Target, a PilZ domain-containing protein from Paenibacillaceae: MINTRRTEPFRYSLNPPIAASLEIVSIDGQALPLKPAQIELIDISKSGCRVRTELNLHASSHVIRVLLHVRLSDENRTFSGEIRWQRELEPPNHHYGLHLELNDEEKEALNVELRGMAASRRIIVK

Starting design, an 86-residue minibinder: MSEAERKLRKLMKLIALLAELAVQYYDPEDFERIAARIREIIEEFAEEREGKGVEVERSKTVGYPSREKGGDPRYVVTVTLRIINQ

In silico complex, binder last:
């Protein structure tokens, strides 16, 4: 078996971070219609993103499904996703890696929008 | 570890997180919503597991923290779940 590294095509660093809201849809399969929390979007790709908030979700111990509500450029977007990891950075902040559940058409649309933002110098490509 | 104990430990972790979220959302309406959801989740567990390795005891205590009694009441809801080893 040949071991290959598979990298996402691009991950876009948002500088400054973009204000967004994170809605906790469920924890461990329990539906939780909580008010969305205000968070910051740090970076994003067609399959995932990193967010920052002071909210501690204890994600290493739970399966947490979310909706990310964000305006990247001109339109509000909502991404369904699941938290994959949590890191304690810049206390009292927590960083969360999210998997975004996008079909191929949605991934393409997001990729096009992100490339357009990079071309207009709204974001930095990593 | 029994099935009942594993499920109870998972429930306790979920409740602890929900309680922490209630504190972080220090708005009376949000607190009440989270507390109500916690009660629902505990009752669902109790209905599913009572008599199946778990004993359930429920209580609600009204506390008066003032030395004078009759200060603003505080409510403590206690649900005691005991694993029955067989």

The site lay mostly on target loops, around D28 to K35, E54 to H58, and H62, with I24, I27 and A37 contributed by strands. The binder's first helix rested L14, L17, L18, L21 and Y25 against it, while the second helix and the connecting loop ran along target Q30 to K35. All structures and binding outcomes here were computed, not measured. Each mutant was compared with the template, the best design up to that point. Mutations always refer to the binder.

L18I was predicted to leave binding about the same. Leucine and isoleucine both lay against target L32, so this first-helix position seemed to tolerate a change in branching here. The template was unchanged.

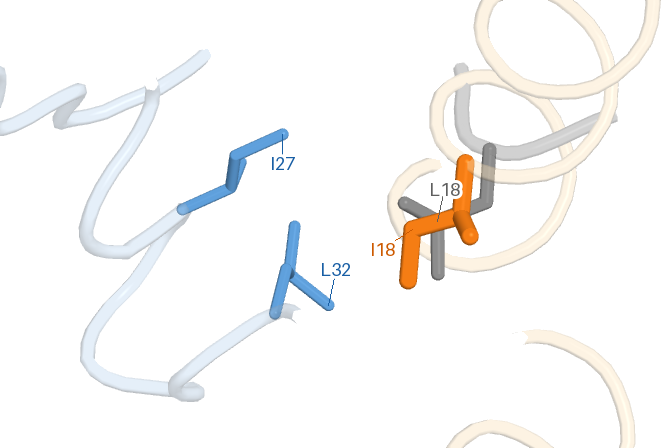
L18I near target I27 and L32, with the old side chain gray, the new one orange and target residues blue. Here and below, any dashes link polar atoms that lie close in one sampled model; the text counts only contacts that most of the models share.

L14I, one turn earlier, was predicted to diminish binding and was dropped. Leucine had touched target I27 and Q30, whereas isoleucine touched D28 and Q30. Trading a hydrophobic partner for a charged one probably suited a nonpolar side chain poorly.

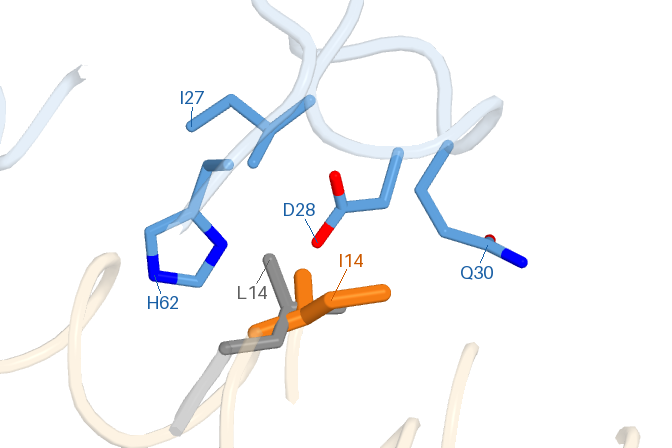
L14I with target I27, D28, Q30 and H62.

R33Y+I34Q, in the second helix, was predicted to diminish binding sharply. Binder R33 had only grazed target P33, while binder I34 had packed against target L34. No reliable pose emerged. Making a hydrophobic contact polar could explain this, but neither mutation was tested alone.

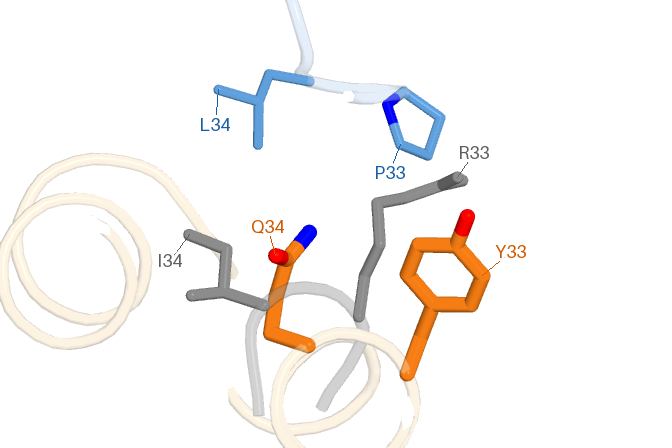
R33Y+I34Q beside target P33 and L34.

For L17A+L21K, the prediction was greatly diminished binding, and the complex could not be modelled with confidence. Binder L17 had nestled among target I27, L57, H58 and H62, and binder L21 had met target L55. Removing bulk while adding charge plausibly spoiled this largely hydrophobic patch.

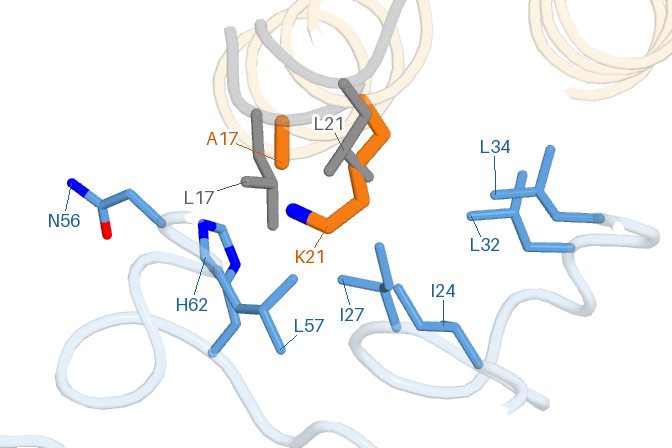
L17A+L21K among target residues including I24, I27, L57 and H62.

L21A alone was also predicted to diminish binding severely, with no dependable pose. Alanine's methyl group probably could not fill the space leucine had occupied beside target L55. Shrinking this one side chain was enough to unsettle the model.

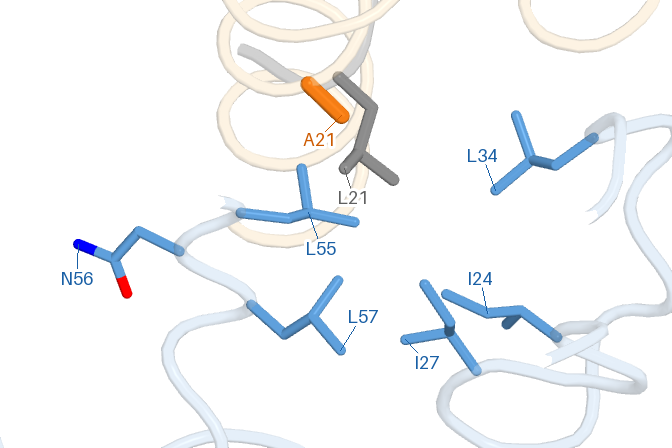
L21A with target I24, I27, L34 and L55 to L57.

L17V was predicted to diminish binding. Valine still touched target I27, H58 and H62 but no longer reached L57, suggesting that leucine's extra length mattered. The template kept L17.

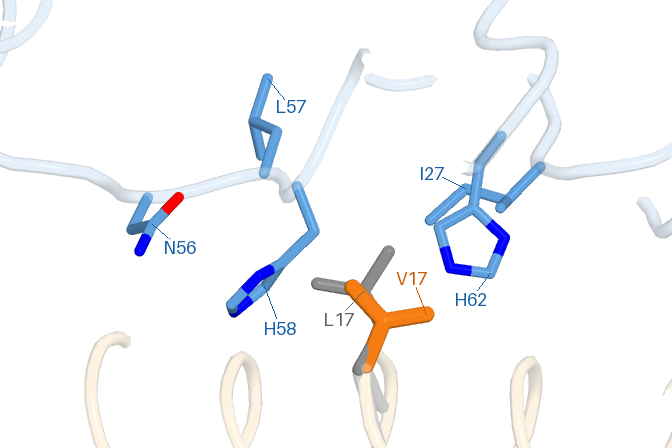
L17V facing target I27, N56 to H58, and H62.

A large drop in binding was predicted for L17I+L21A. The two leucines had covered target I27, L55, L57, H58 and H62, and the mutant yielded no trustworthy pose. Since L21A had done as much alone, little could be learned about isoleucine at 17.

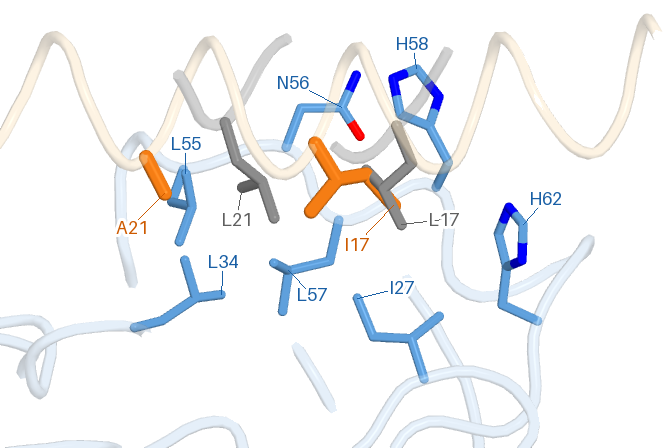
L17I+L21A near target residues including I27, L55, L57 and H58.

L17Y+L18F was predicted to diminish binding and was set aside. Tyrosine kept the partners of L17 and added a hydrogen bond to the backbone of target L57, while phenylalanine reached target I27 as well as L32. However, binder L14, E20 and L21 lost packing against target I27, H58 and L55, respectively. The two rings may have pushed their neighbors out of position.

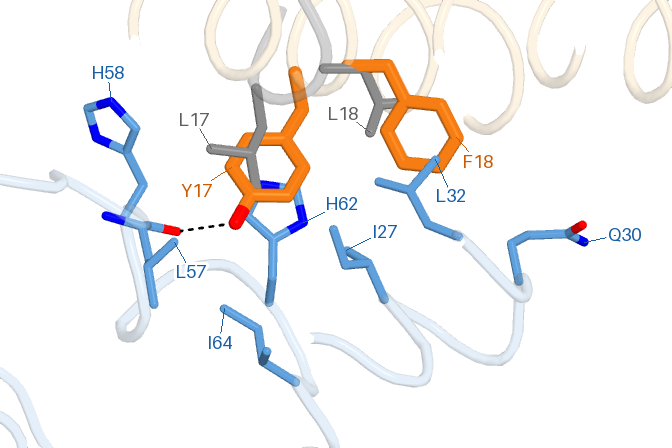
L17Y+L18F with target residues including I27, L32, L57 and H58.

With E29R, predicted binding stayed roughly level, and the template stood. Neither side chain made lasting contact with the target from this second-helix position, which may explain why reversing the charge mattered so little.

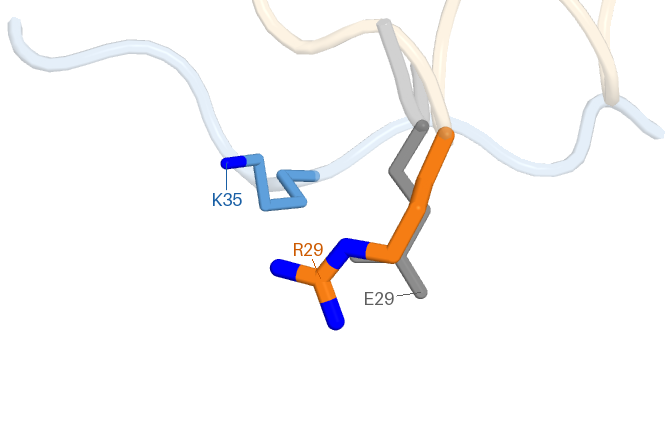
E29R and target K35.

Y25E was predicted to diminish binding and was not kept. At the end of the first helix, tyrosine had lain against target K35 and L55. Glutamate found no stable partner, even with that lysine nearby, so the ring's broad packing surface appeared more useful than a negative charge.

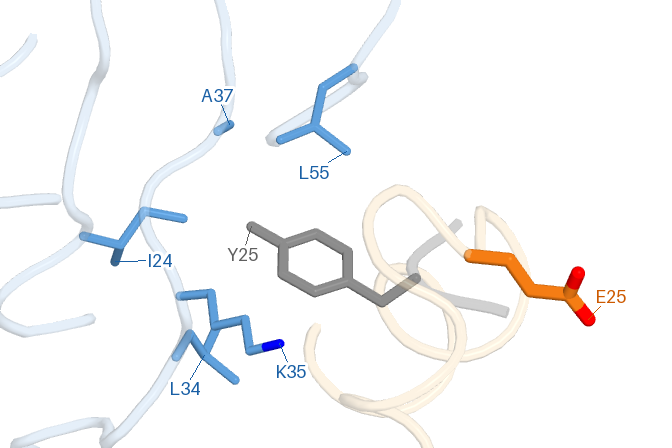
Y25E beside target I24, L34, K35, A37 and L55.

Binding was predicted to diminish with L17F. The ring retained leucine's partners and also reached target I64, but binder L21 parted from target L55. With both smaller and larger replacements faring worse, position 17 seemed to need a close fit, and leucine stayed.

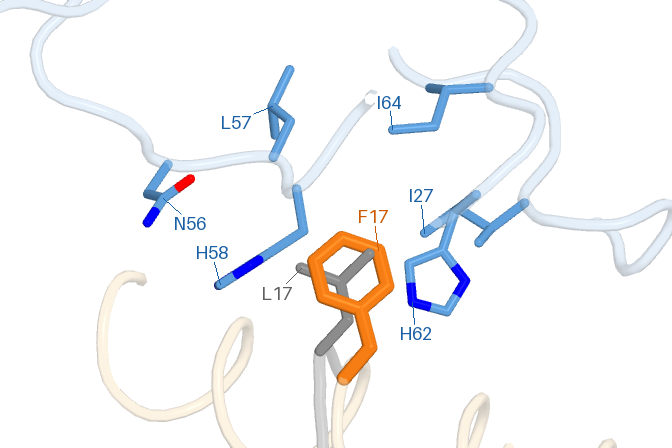
L17F among target I27, N56 to H58, H62 and I64.

Y26Q was predicted to boost binding and became the template. Neither residue at this loop position touched the target steadily, so the effect was presumably indirect. Binder Q24 gained packing on target N56, binder Y25 met target L34, and binder E29 formed a salt bridge with target K35. Binder L21 lost target L55 here too, so that particular contact was evidently dispensable.

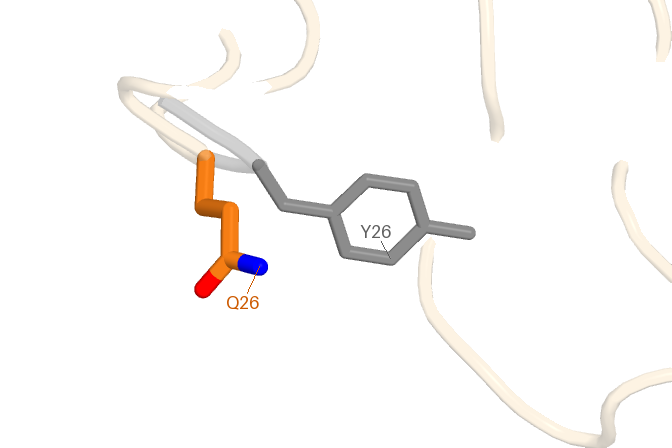
Y26Q, with no target residue close enough to be drawn.

Y25R+D27W made little difference to predicted binding and was not adopted. Tyrosine had been packing on target L34, A37 and L55. Arginine kept A37 and hydrogen-bonded to the backbone of target K35, while tryptophan replaced aspartate's salt bridge to that lysine with packing. Gains and losses may have cancelled.

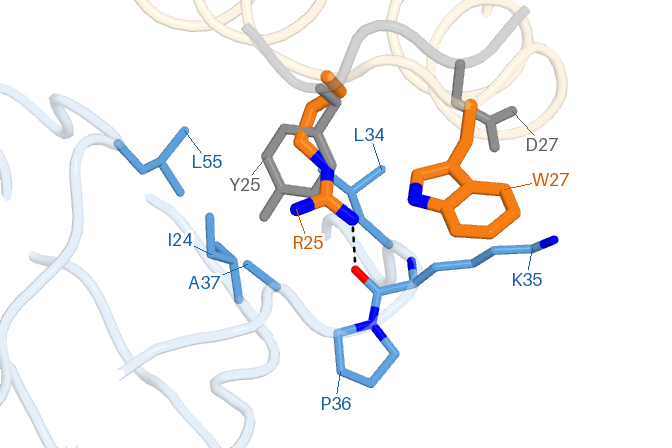
Y25R+D27W with target I24, L34 to A37, and L55.

A boost in binding was predicted for R33K, which joined Y26Q in the template. Arginine had been resting on target P33, whereas lysine hydrogen-bonded to that residue's backbone. The shorter side chain may have placed its charged tip better against the loop's exposed carbonyl.

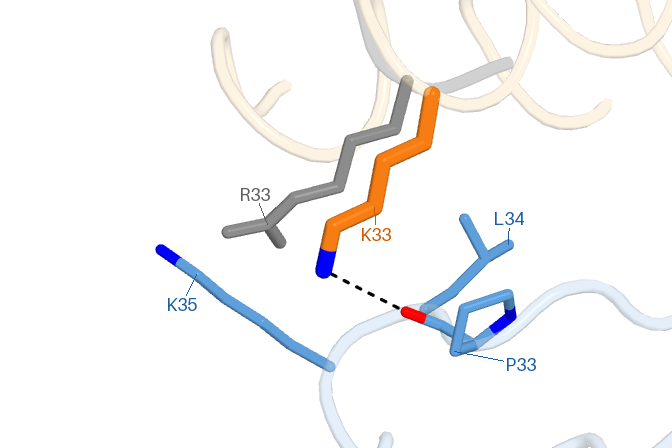
R33K alongside target P33, L34 and K35.

Y25T was predicted to diminish binding markedly and was discarded. Tyrosine had spanned target L34 and L55, but threonine held no steady contact. Binder Q24 also lost its packing on target N56, and binder R37 its hydrogen bond to the backbone of target A31. Like glutamate, threonine was probably too small to bridge the gap.

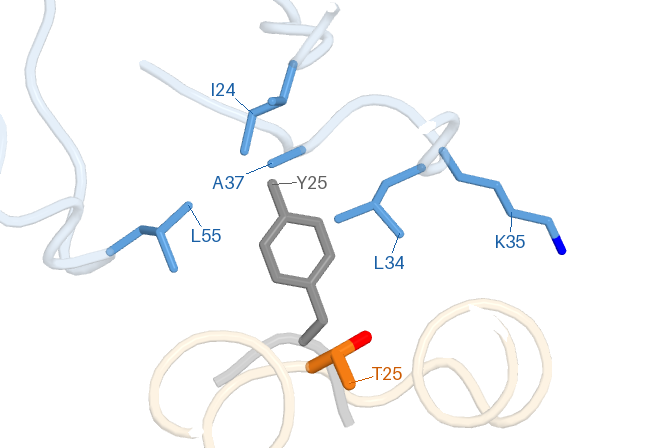
Y25T near target I24, L34, K35, A37 and L55.

Q24L, too, was predicted to diminish binding greatly. Glutamine had packed on target L55 and N56 and hydrogen-bonded to the N56 backbone. Leucine, which has no polar group, retained only L55, and binder L17 slipped off target H58. The amide apparently anchored this end of the helix, and it stayed in the template.

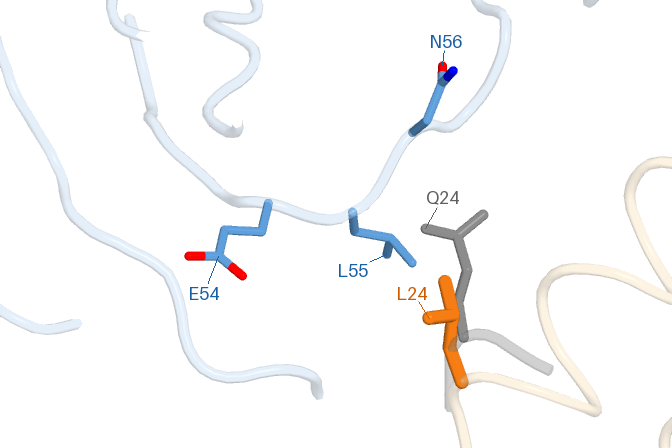
Q24L against target E54, L55 and N56.

L14H was predicted to diminish binding and was left behind. Leucine had been touching target I27 and D28, and histidine kept I27 while hydrogen-bonding to D28. Yet binder L18 and I41 lost target L32 and Q30, respectively, and binder R37 lost its bond to the target A31 backbone. The new hydrogen bond seemingly came at the expense of the surrounding fit.

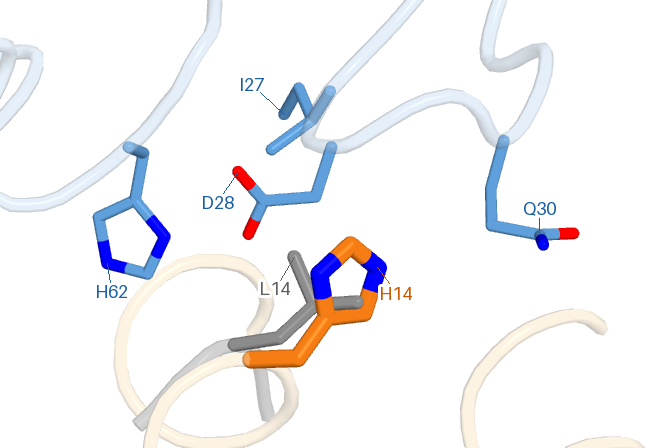
L14H with target I27, D28, Q30 and H62.

V23I+D30Y was predicted to boost binding, and both mutations entered the template. Position 23, in the first helix, had no persistent target contact before or after. In the second helix, aspartate had touched target L34 and K35 and bonded to the K35 backbone. Tyrosine instead packed on target P33 and K35 and bonded to the P33 backbone. Binder L21 also gained target I24, although binder E29 lost its salt bridge. Aromatic rings often pack well on proline, but the benefit could be assigned only to the pair.

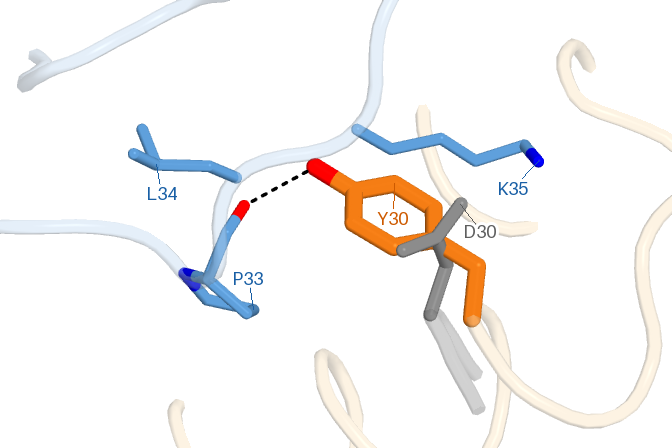
D30Y beside target P33, L34 and K35.

L18I, repeated on this template, was predicted to diminish binding and was rejected. Isoleucine again preserved the contact with target L32, but binder L21, Y25 and K33 lost target I24, A37 and P33, respectively, despite new contacts around target L34 and K35. A swap that had been neutral earlier apparently fitted the adjusted interface less well.

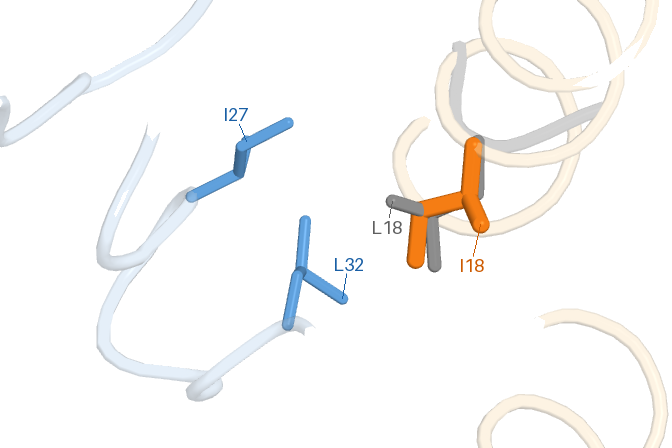
L18I with target I27 and L32.

The best design overall carried V23I+Y26Q+D30Y+R33K. It had a confidently modelled interface and was predicted to bind far better than the starting design.

Final sequence: MSEAERKLRKLMKLIALLAELAIQYQDPEYFEKIAARIREIIEEFAEEREGKGVEVERSKTVGYPSREKGGDPRYVVTVTLRIINQ

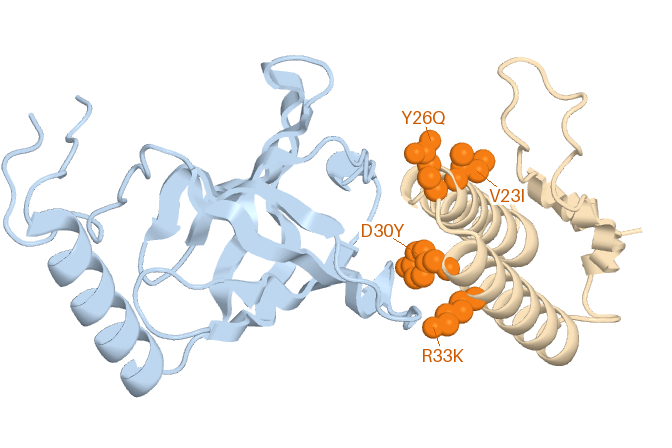
The final complex, with the target pale blue, the binder pale orange and side chains that differ from the start as orange spheres.

For this target, the predictions favored a row of leucines along the binder's first helix: L14 and L17 against target I27, with L17 also reaching L57, H58 and H62, then L18 against target L32 and L21 against target I24. Beside them, binder E20 hydrogen-bonded to target H58. Position 24 favored glutamine, able to bond to the target N56 backbone, and position 25 a large side chain such as tyrosine, lying across target K35, A37 and L55.

Along the target's Q30 to K35 loop, the preferred model combined packing with polar contacts. Binder D27 paired with target K35, binder Y30, K33 and I34 gathered around target P33, and binder R37 bonded to target Q30 and the A31 backbone, with binder I41 also on that glutamine. Away from direct contact, glutamine was favored at 26, and isoleucine at 23 came in together with Y30.

The predictions argued against shrinking positions 17, 21 or 25, placing a ring at 14 or 17, substituting isoleucine at 14 or 18, making 24 nonpolar, or combining tyrosine at 33 with glutamine at 34. They gave little reward for an extra contact when the neighboring packing was lost.